# Mutating an antibody Fv against an Arthrobacter CdiI protein

The target is a CdiI immunity protein domain-containing protein from Arthrobacter.

Target sequence: MSVEWDAQQRDVVELVHSDGFQPWEVWVEYIAVAGNASEKAVADYIFGRGDLPQLERDLLDEGLKSLVEKEWDDQLPRFFQHVTRTNTGLEDR

Starting Fv, numbered sequentially along each chain: VH: QVQLVQSGAELKKPGSSVKVSCKASGYTSIYDIINWVKQAPGQGLEWIGRINLEGTYIHYNQDFKDKATLTVDKSTNTAYMELSSLRSEDTAVYYCARIQRRVLYDWGQGTLVTVSS VL: DIQMTQSPSTLSASVGDRVTITCKASENINKWLSWYQQKPGKAPKLLIYGASNLQTGVPSRFSGSGSGTDFTLTISSLQPDDFATYYCGQGYSSDSTFGQGTKVEVK

Folding the sequences together gives this model.
């Protein structure tokens, strides 16, 4: 992937840094939804240093949503309201 | 249990620069995220930006992107904020704080920067 | 940016009083609201996160409520240690913003 972050990765990087999540916390929830990437690969992705295949990115999003919902009683921050996977699919122009 | 210890007070002339340090100790990680906050005399709190202790992520309040520069020395777990082209309105106490659950949990003691001609 | 407006700016109260401070957000921030206490010469201290969750070590006389745009901090029976300035802060957006503060002072 490019050095620049796409919208999906940018949202994840911003969430992790504005919330203060540690990589191990994110990875545990990602594994719980059948993620296959290593903790290092996930850490590299969420800190903006690396890439993940689209399936793994989508599973990570599910893990992150679960992590946020467990901490904040299902109150999601603005990031998830600005970007949706459905809208990205509809933009197949 | 994270402790944030900041450098001491600074008295500066207009046009100069200052670099404030924030050393993290205790149960720290290179993935910890340090935020910087300004409090002008008798005023409220204004967020400047954040940086991780790895030095790979920085996010600025747009109002401060031309004033503040955030850096880290990960070998010493120390975050830095440099303020450039100092003016009298930069006189303030500057805090570093660690973010968790989108709130600022652990705060440094503050660094008074006074800009006086 | 999300503007946070506190009221009142200053509040005079006596020990034993019930104190209520309000914070209004310029847009819906769900429950992503925190309250901080600051005494002169000291750093702010977190009191409440997620609108209503009391931080460890904070006395039970402090409570928070609200969701959306309107939030309150309540001190059920003011103690001498509670004379301070209180700030709300939002964590809904990537850029943190704070209310202008409410000073609680001796009547």
């Amino acid at each position: 992937m490019s050095v620049e972050w796409d919208a999906q990765q940018r949202d994840v990087v911003e969430l992790v840094h504005s919330d203060g999540f540690q990589p191990w916390e994110v990875w545990v929830e990602y594994i719980a939804v059948a993620g296959n990437a290593s903790e290092k690969a996930v850490a590299d992705y969420i800190f903006g240093r690396g890439d993940l295949p689209q399936l793994e990115r989508d599973l990570l999003d599910e893990g992150l949503k679960s992590l946020v919902e467990k901490e904040w009683d299902d109150q999601l921050p603005r990031f998830f309201q600005h970007v949706t996977r459905t809208n990205t699919g509809l933009e197949d122009r | 249990q994270v402790q944030l210890v900041q450098s001491g007070a600074e008295l500066k002339k207009p046009g100069s620069s200052v670099k404030v340090s924030c050393k993290a100790s205790g149960y720290t990680s290179i993935y910890d995220i340090i935020n910087w906050v300004k409090q002008a005399p008798g005023q409220g709190l204004e967020w400047i930006g954040r940086i991780n202790l790895e030095g790979t992520y920085i996010h600025y309040n747009q109002d401060f992107k031309d004033k503040a520069t955030l850096t880290v020395d990960k070998s010493t777990n120390t975050a830095y904020m440099e303020l450039s082209s100092l003016r009298s309105e930069d006189t303030a106490v500057y805090y570093c704080a660690r973010i968790q659950r989108r709130v600022l949990y652990d705060w440094g003691q503050g660094t008074l920067v006074t800009v006086s001609s | 940016d999300i503007q946070m407006t506190q009221s009142p700016s200053t509040l005079s109260a006596s020990v034993g009083d019930r104190v209520t401070i309000t914070c209004k957000a310029s847009e819906n921030i769900n429950k992503w609201l925190s309250w901080y206490q600051q005494k002169p010469g000291k750093a702010p201290k977190l009191l409440i996160y997620g609108a209503s969750n009391l931080q460890t070590g904070v006395p039970s006389r402090f409570s928070g409520s609200g969701s959306g745009t309107d939030f309150t901090l309540t001190i059920s029976s003011l103690q001498p240690d509670d004379f301070a300035t209180y700030y709300c802060g939002q964590g809904y957006s990537s850029d943190s913003t704070f209310g202008q503060g409410t000073k609680v002072e001796v009547k």

Every structure and every verdict on binding here comes from computation, not measurement.

## Heavy-chain Y31A and R50W, light-chain G50D

Heavy-chain Tyr31 rests against the target's Pro23 and Phe47, and heavy-chain Arg50 against His17 and Ser18, while light-chain Gly50 grazes Trp72. What follows from Y31A, R50W and G50D together?

The variant ranks worse, so the starting design remains the baseline. It cannot be placed reliably on the target. Losing the tyrosine ring may uncover a hydrophobic patch, but any of these mutations could be responsible.

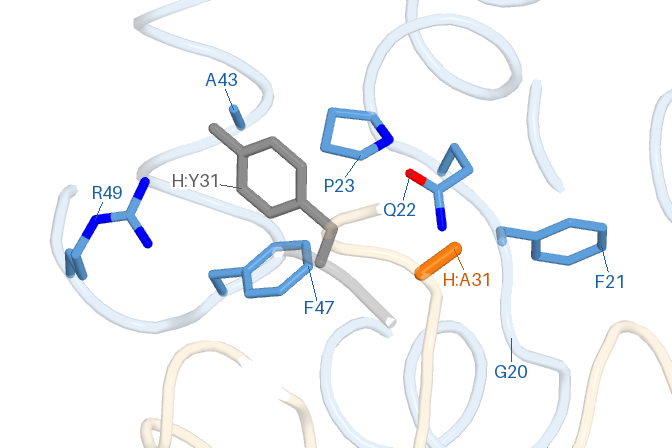
Heavy-chain Y31A near target Pro23 and Phe47, with the old side chain gray, the new one orange and target residues blue. Here and below, any dashes link polar atoms that lie close in one sampled model; some don't hold up in repeat predictions, and the text doesn't count them.

## Heavy-chain R101L, light-chain G50L and S94G

In CDR-H3, Arg101 touches target Glu71 and makes a backbone hydrogen bond with Asp19. Light-chain Gly50 skims Trp72, and light-chain Ser94 meets Phe79. How do R101L, G50L and S94G fare?

Predicted binding is reduced, and the mutations are dropped. No dependable complex emerges. Leucine may suit the acidic surroundings less than arginine, though its effect is not isolated.

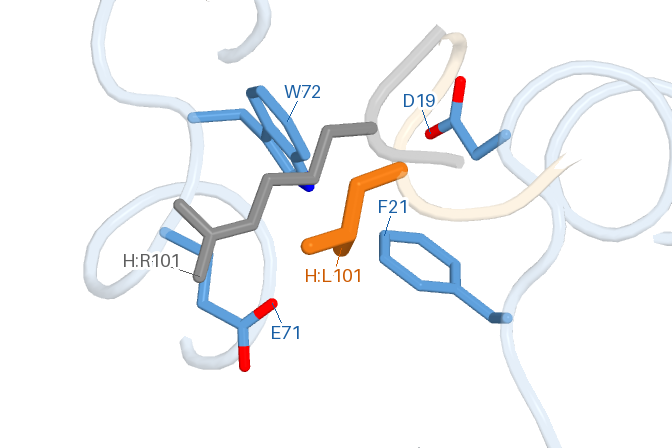
Heavy-chain R101L with target Asp19, Phe21, Glu71 and Trp72.

## Heavy-chain D32T

Asp32 in CDR-H1 hydrogen-bonds to target Gln22. What does threonine do in its place?

D32T is predicted to be helpful and enters the baseline. Thr32 only brushes Gln22, which also loses its bond to heavy-chain Ser29 but gains one to the heavy-chain Tyr31 backbone. Light-chain Lys31 now reaches Trp72. Shedding a negative charge against an acidic target may explain the gain.

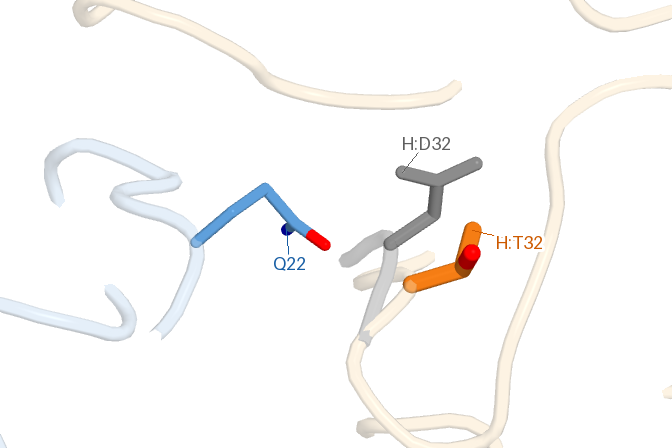
Heavy-chain D32T beside target Gln22.

## Heavy-chain R102N

Arg102 in CDR-H3 lies against target Asp19, holding it by a backbone hydrogen bond and a salt bridge. Can neutral asparagine stand in?

This variant ranks far worse and is discarded. Its position on the target is uncertain. Asparagine could keep the backbone bond, so the loss probably reflects arginine's charge and reach.

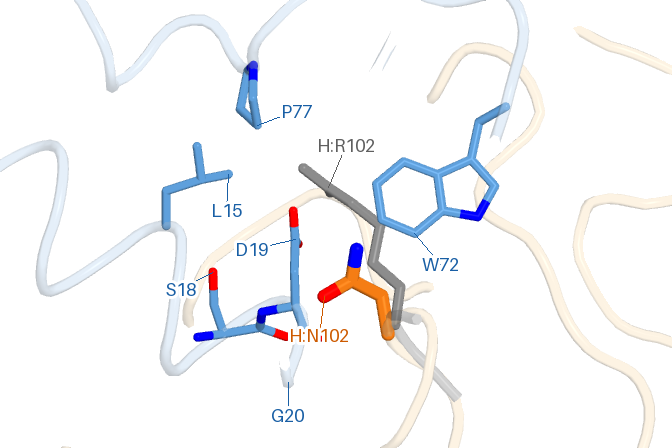
Heavy-chain R102N with target Ser18, Asp19 and Trp72.

## Heavy-chain I30L and E54F

Ile30 in CDR-H1 just reaches target Phe47, and Glu54 in CDR-H2 forms a salt bridge with Arg49. What is the effect of I30L with E54F?

Predicted binding is greatly improved, and both join the baseline. Phe54 lies against Phe47 and Arg49, heavy-chain Ile33 also meets Phe47, and Leu30 makes no lasting contact. An aromatic ring can contact both another ring and arginine's flat guanidinium group, making E54F the likelier contributor, though it is not tested alone.

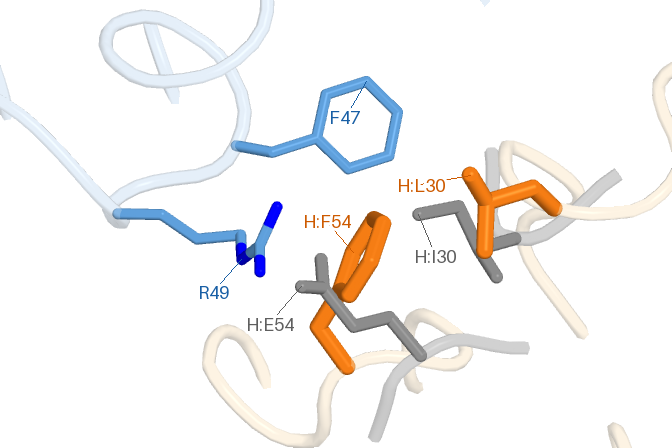
Heavy-chain E54F and I30L near target Phe47 and Arg49.

## Heavy-chain Y27N, S29G and Q100V

Tyr27 and Ser29 in CDR-H1 have no stable target contact, while Gln100 in CDR-H3 grazes target Asp19 and Gly20. Do Y27N, S29G and Q100V matter?

Predicted binding is essentially unchanged, so the baseline stays. The Fv shifts and Val100 meets Gln22, while Asn27 and Gly29 remain uninvolved. In the heavy chain, Tyr31 bonds to target Asp44, Thr56 touches Gly48 and the Arg101 backbone bonds to Gly20, but Arg50 leaves His17. Gains and losses may cancel.

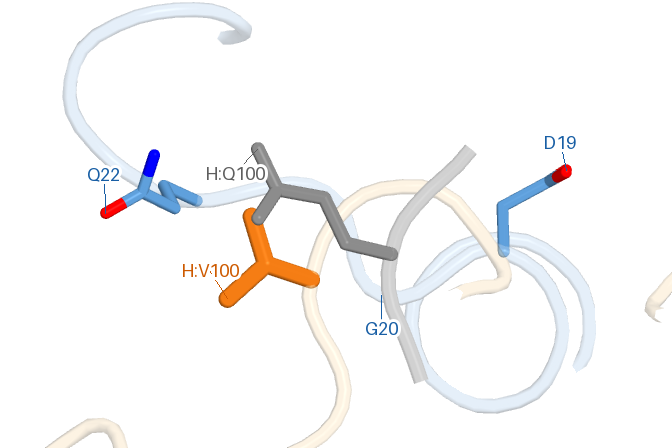
Heavy-chain Q100V with target Asp19, Gly20 and Gln22.

## Heavy-chain R102T, light-chain E27A

Heavy-chain Arg102 grips target Asp19 and now touches Trp72, whereas light-chain Glu27 has no persistent contact in this baseline. What happens with R102T and E27A?

The pair is predicted to be very harmful and is not kept. No trustworthy binding position is found. Threonine, like asparagine, cannot form the Asp19 salt bridge, so R102T is the main suspect.

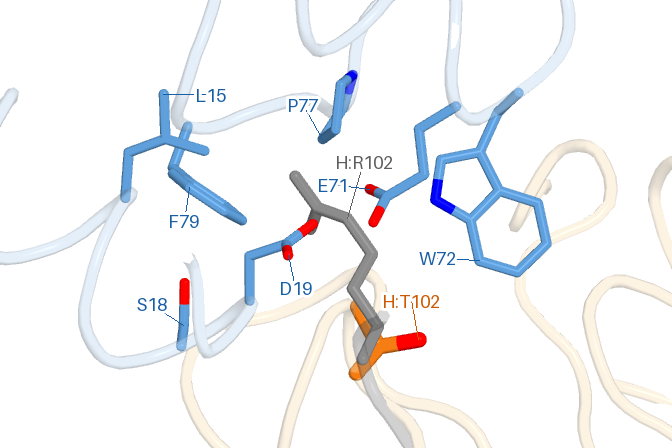
Heavy-chain R102T with target Asp19, Glu71 and Trp72.

## Heavy-chain Y31F, I33L and R102S

In CDR-H1, Tyr31 contacts target Pro23, Ala43 and Phe47 and bonds to Gln22 through its backbone, while Ile33 touches His17 and Phe47. Arg102 pairs with Asp19. How does the Fv respond to Y31F, I33L and R102S?

Predicted binding is sharply reduced, and the baseline stands. The complex is again unresolved. Losing Arg102 could account for this, so little can be said about the two conservative mutations.

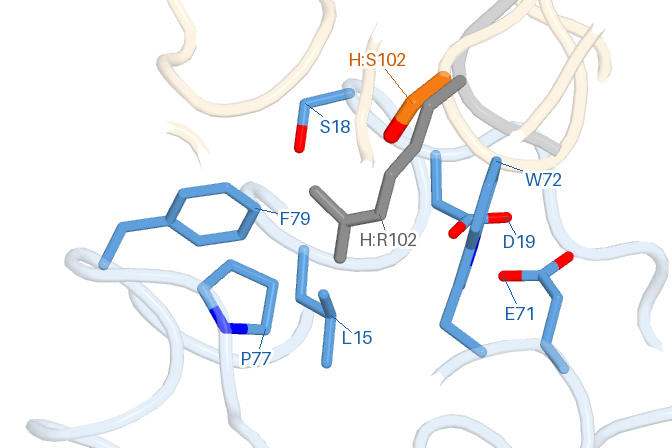
Heavy-chain R102S with target Asp19, Glu71 and Trp72.

## Heavy-chain F54E and R101Y, light-chain W32Y

Heavy-chain Phe54 covers target Phe47 and Arg49, heavy-chain Arg101 contacts Asp19 and Glu71, and light-chain Trp32 leans on Trp72. Where do F54E, R101Y and W32Y rank?

They rank far worse and are set aside. In a shifted complex, Glu54 regains the Arg49 salt bridge and Tyr32 still touches Trp72. Tyr101 keeps the Asp19 backbone bond, meets Phe21 and Glu71, and hydrogen-bonds to Glu25. However, heavy-chain residues 33, 54 and 56 all let go of Phe47, and heavy-chain Tyr31 leaves Ala43. Loosening this patch plausibly outweighs the new bonds, though the other mutations may share the blame.

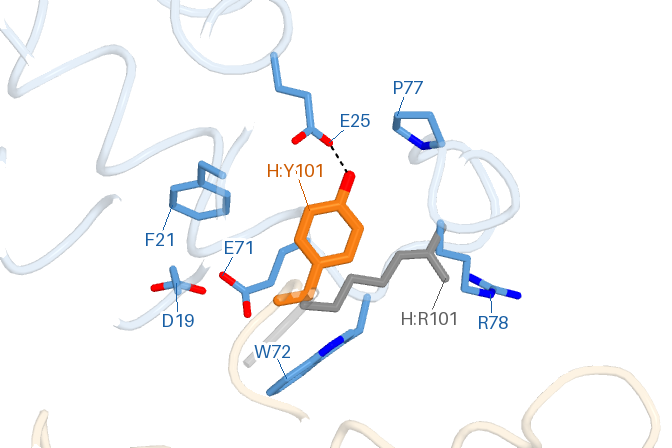
Heavy-chain R101Y with target Asp19, Phe21, Glu25 and Glu71.

## Heavy-chain F54L and Y57G, light-chain E27D

In CDR-H2, Phe54 contacts target Phe47 and Arg49, and Tyr57 lies along Val13, Glu14 and His17, hydrogen-bonding to Glu14. Light-chain Glu27 is unengaged. What comes of F54L, Y57G and E27D?

Together they are predicted to impair binding severely, and none is retained. The Fv has no well-defined placement. Removing both rings probably costs too much contact surface, especially where glycine leaves no side chain.

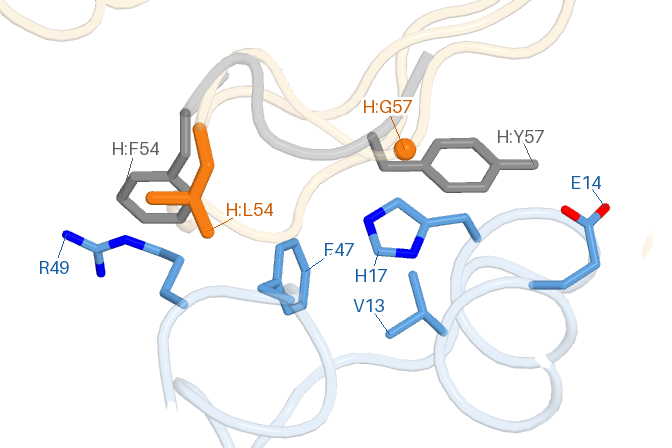
Heavy-chain Y57G and F54L with target Val13, Glu14, His17, Phe47 and Arg49.

## Heavy-chain Y57S and Q100Y

Tyr57 sits on the target helix bearing Val13, Glu14 and His17, and Gln100 lightly touches Asp19 and Gly20. What do Y57S and Q100Y bring?

This combination ranks far worse, leaving the baseline in place. The Fv docks differently, with Ser57 bonding to target Gln54 and Asp58 and Tyr100 grazing Glu62. Serine keeps a hydroxyl but probably cannot replace the ring on that helix. The bulk of Tyr100 may also contribute.

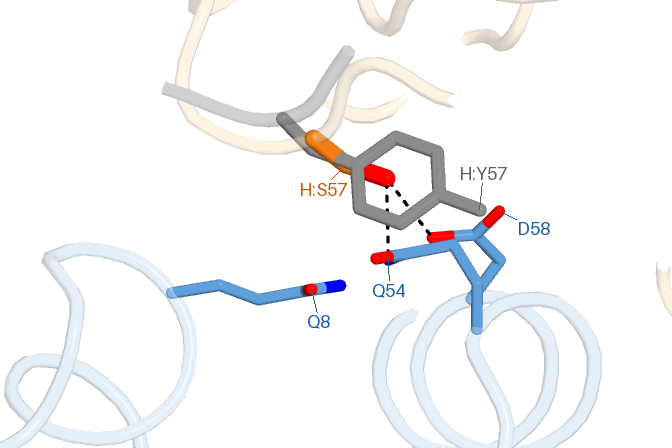
Heavy-chain Y57S with target Gln8, Gln54 and Asp58.

## Heavy-chain I33N

Ile33 in CDR-H1 nestles against target His17 and Phe47. How does a polar residue of similar size compare?

I33N is predicted to be very harmful and is rejected. Asn33 still touches His17 and adds a hydrogen bond to its backbone, and heavy-chain Thr56 reaches Gly48, but position 33 loses Phe47. Hydrophobic contact appears to be worth more here than the added bond.

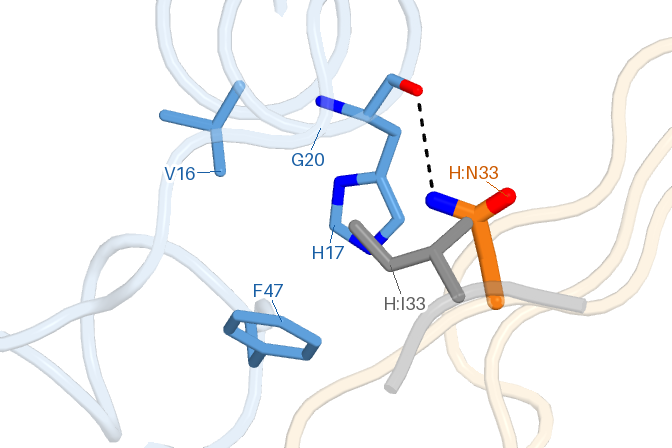
Heavy-chain I33N with target His17 and Phe47.

## Heavy-chain H59Y, light-chain E27D

Heavy-chain His59 brushes target Glu14, and light-chain Glu27 makes no regular contact. Do H59Y and E27D change the prediction?

They are predicted to be harmless but offer no clear gain, so neither is adopted. Neither new residue holds onto the target, although light-chain Asn30 now touches Trp72. Both positions seem peripheral, which suggests E27D was not behind the earlier loss with F54L and Y57G.

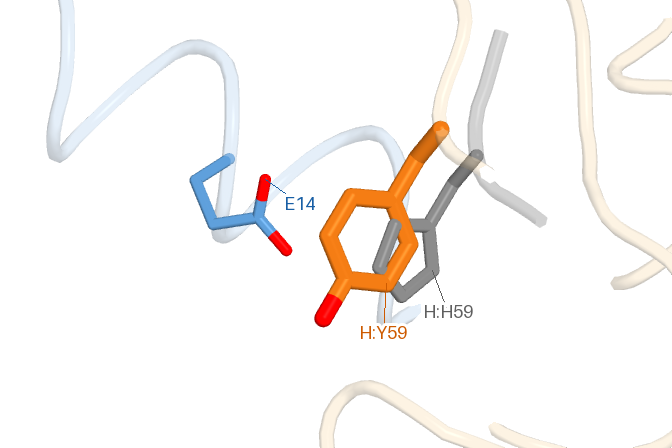
Heavy-chain H59Y near target Glu14.

## Heavy-chain Y27N and Q100V, light-chain S94K

Heavy-chain Tyr27 has no stable contact, heavy-chain Gln100 skims target Asp19 and Gly20, and Ser94 in CDR-L3 now hydrogen-bonds to Glu14. What results from Y27N, Q100V and S94K?

The trio is predicted to improve binding, and this variant becomes the baseline. Lys94 forms a salt bridge with Glu14, Val100 meets Gln22 and Asn27 grazes Glu91. As the Fv shifts, heavy-chain Tyr31 bonds to Asp44, Thr56 touches Gly48 and Ile99 touches Gly20, while Arg50 leaves His17.

Y27N and Q100V gave no gain alongside S29G, which points to the new charge pair. The absence of S29G could also matter.

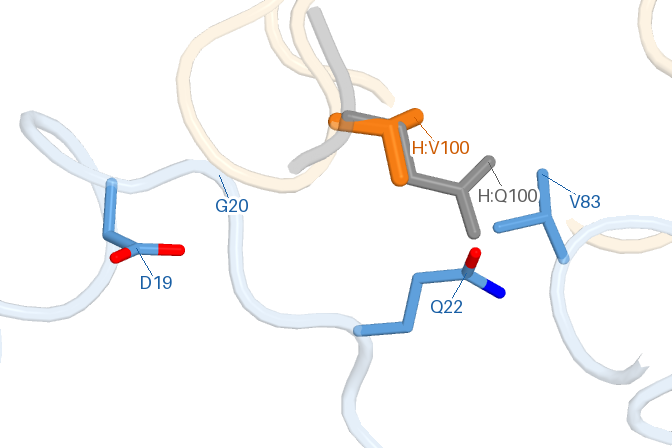
Heavy-chain Q100V with target Asp19, Gly20, Gln22 and Val83.

## Light-chain N53D

Asn53 in CDR-L2 lightly contacts target Arg78. What does a negative charge do here?

N53D ranks worse and is left out. Asp53 forms no salt bridge or other lasting contact. The contacts explain little, though extra negative charge may be unwelcome against an acidic target.

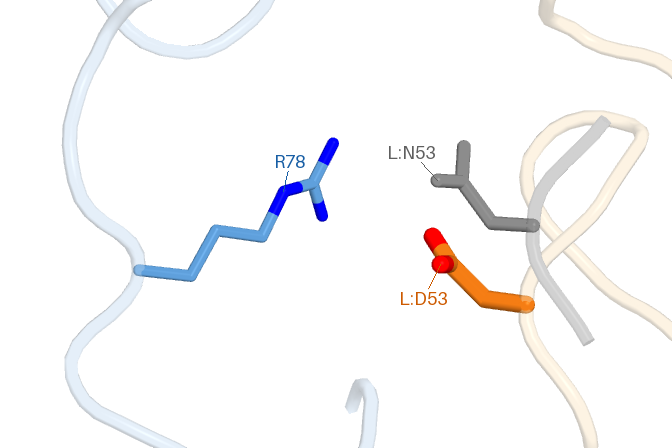
Light-chain N53D near target Arg78.

## What the predictions favor

The best design carries heavy-chain Y27N, I30L, D32T, E54F and Q100V with light-chain S94K. It ranks far better than the start, and its interface is modelled with confidence.

Final sequence: VH: QVQLVQSGAELKKPGSSVKVSCKASGNTSLYTIINWVKQAPGQGLEWIGRINLFGTYIHYNQDFKDKATLTVDKSTNTAYMELSSLRSEDTAVYYCARIVRRVLYDWGQGTLVTVSS VL: DIQMTQSPSTLSASVGDRVTITCKASENINKWLSWYQQKPGKAPKLLIYGASNLQTGVPSRFSGSGSGTDFTLTISSLQPDDFATYYCGQGYSKDSTFGQGTKVEVK

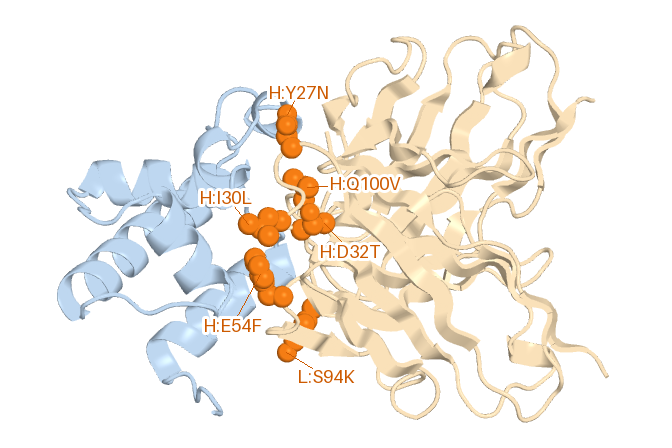
The final complex, with the target pale blue, the Fv pale orange and side chains that differ from the start as orange spheres.

The predictions favor hydrophobic cover around target Phe47, supplied by heavy-chain Tyr31, Ile33 and an aromatic residue at 54. They also favor a tyrosine at heavy-chain 57, along the helix bearing Val13, Glu14 and His17. The light chain covers target Trp72 with Asn30, Trp32 and Tyr92.

Against the target's acidic residues, the predictions favor long, positive side chains. Heavy-chain Arg102 pairs with Asp19 and Glu71, heavy-chain Arg101 with Glu25 and Glu71, and light-chain Lys94 with Glu14. The evidence is strongest for Arg102, while the other two are only tested alongside further mutations.

The predictions argue against short neutral residues at heavy-chain 102, small ones at heavy-chain 57, and aspartate at heavy-chain 32 or light-chain 53. Above all, they discourage trading hydrophobic contact with Phe47 for a hydrogen bond or salt bridge.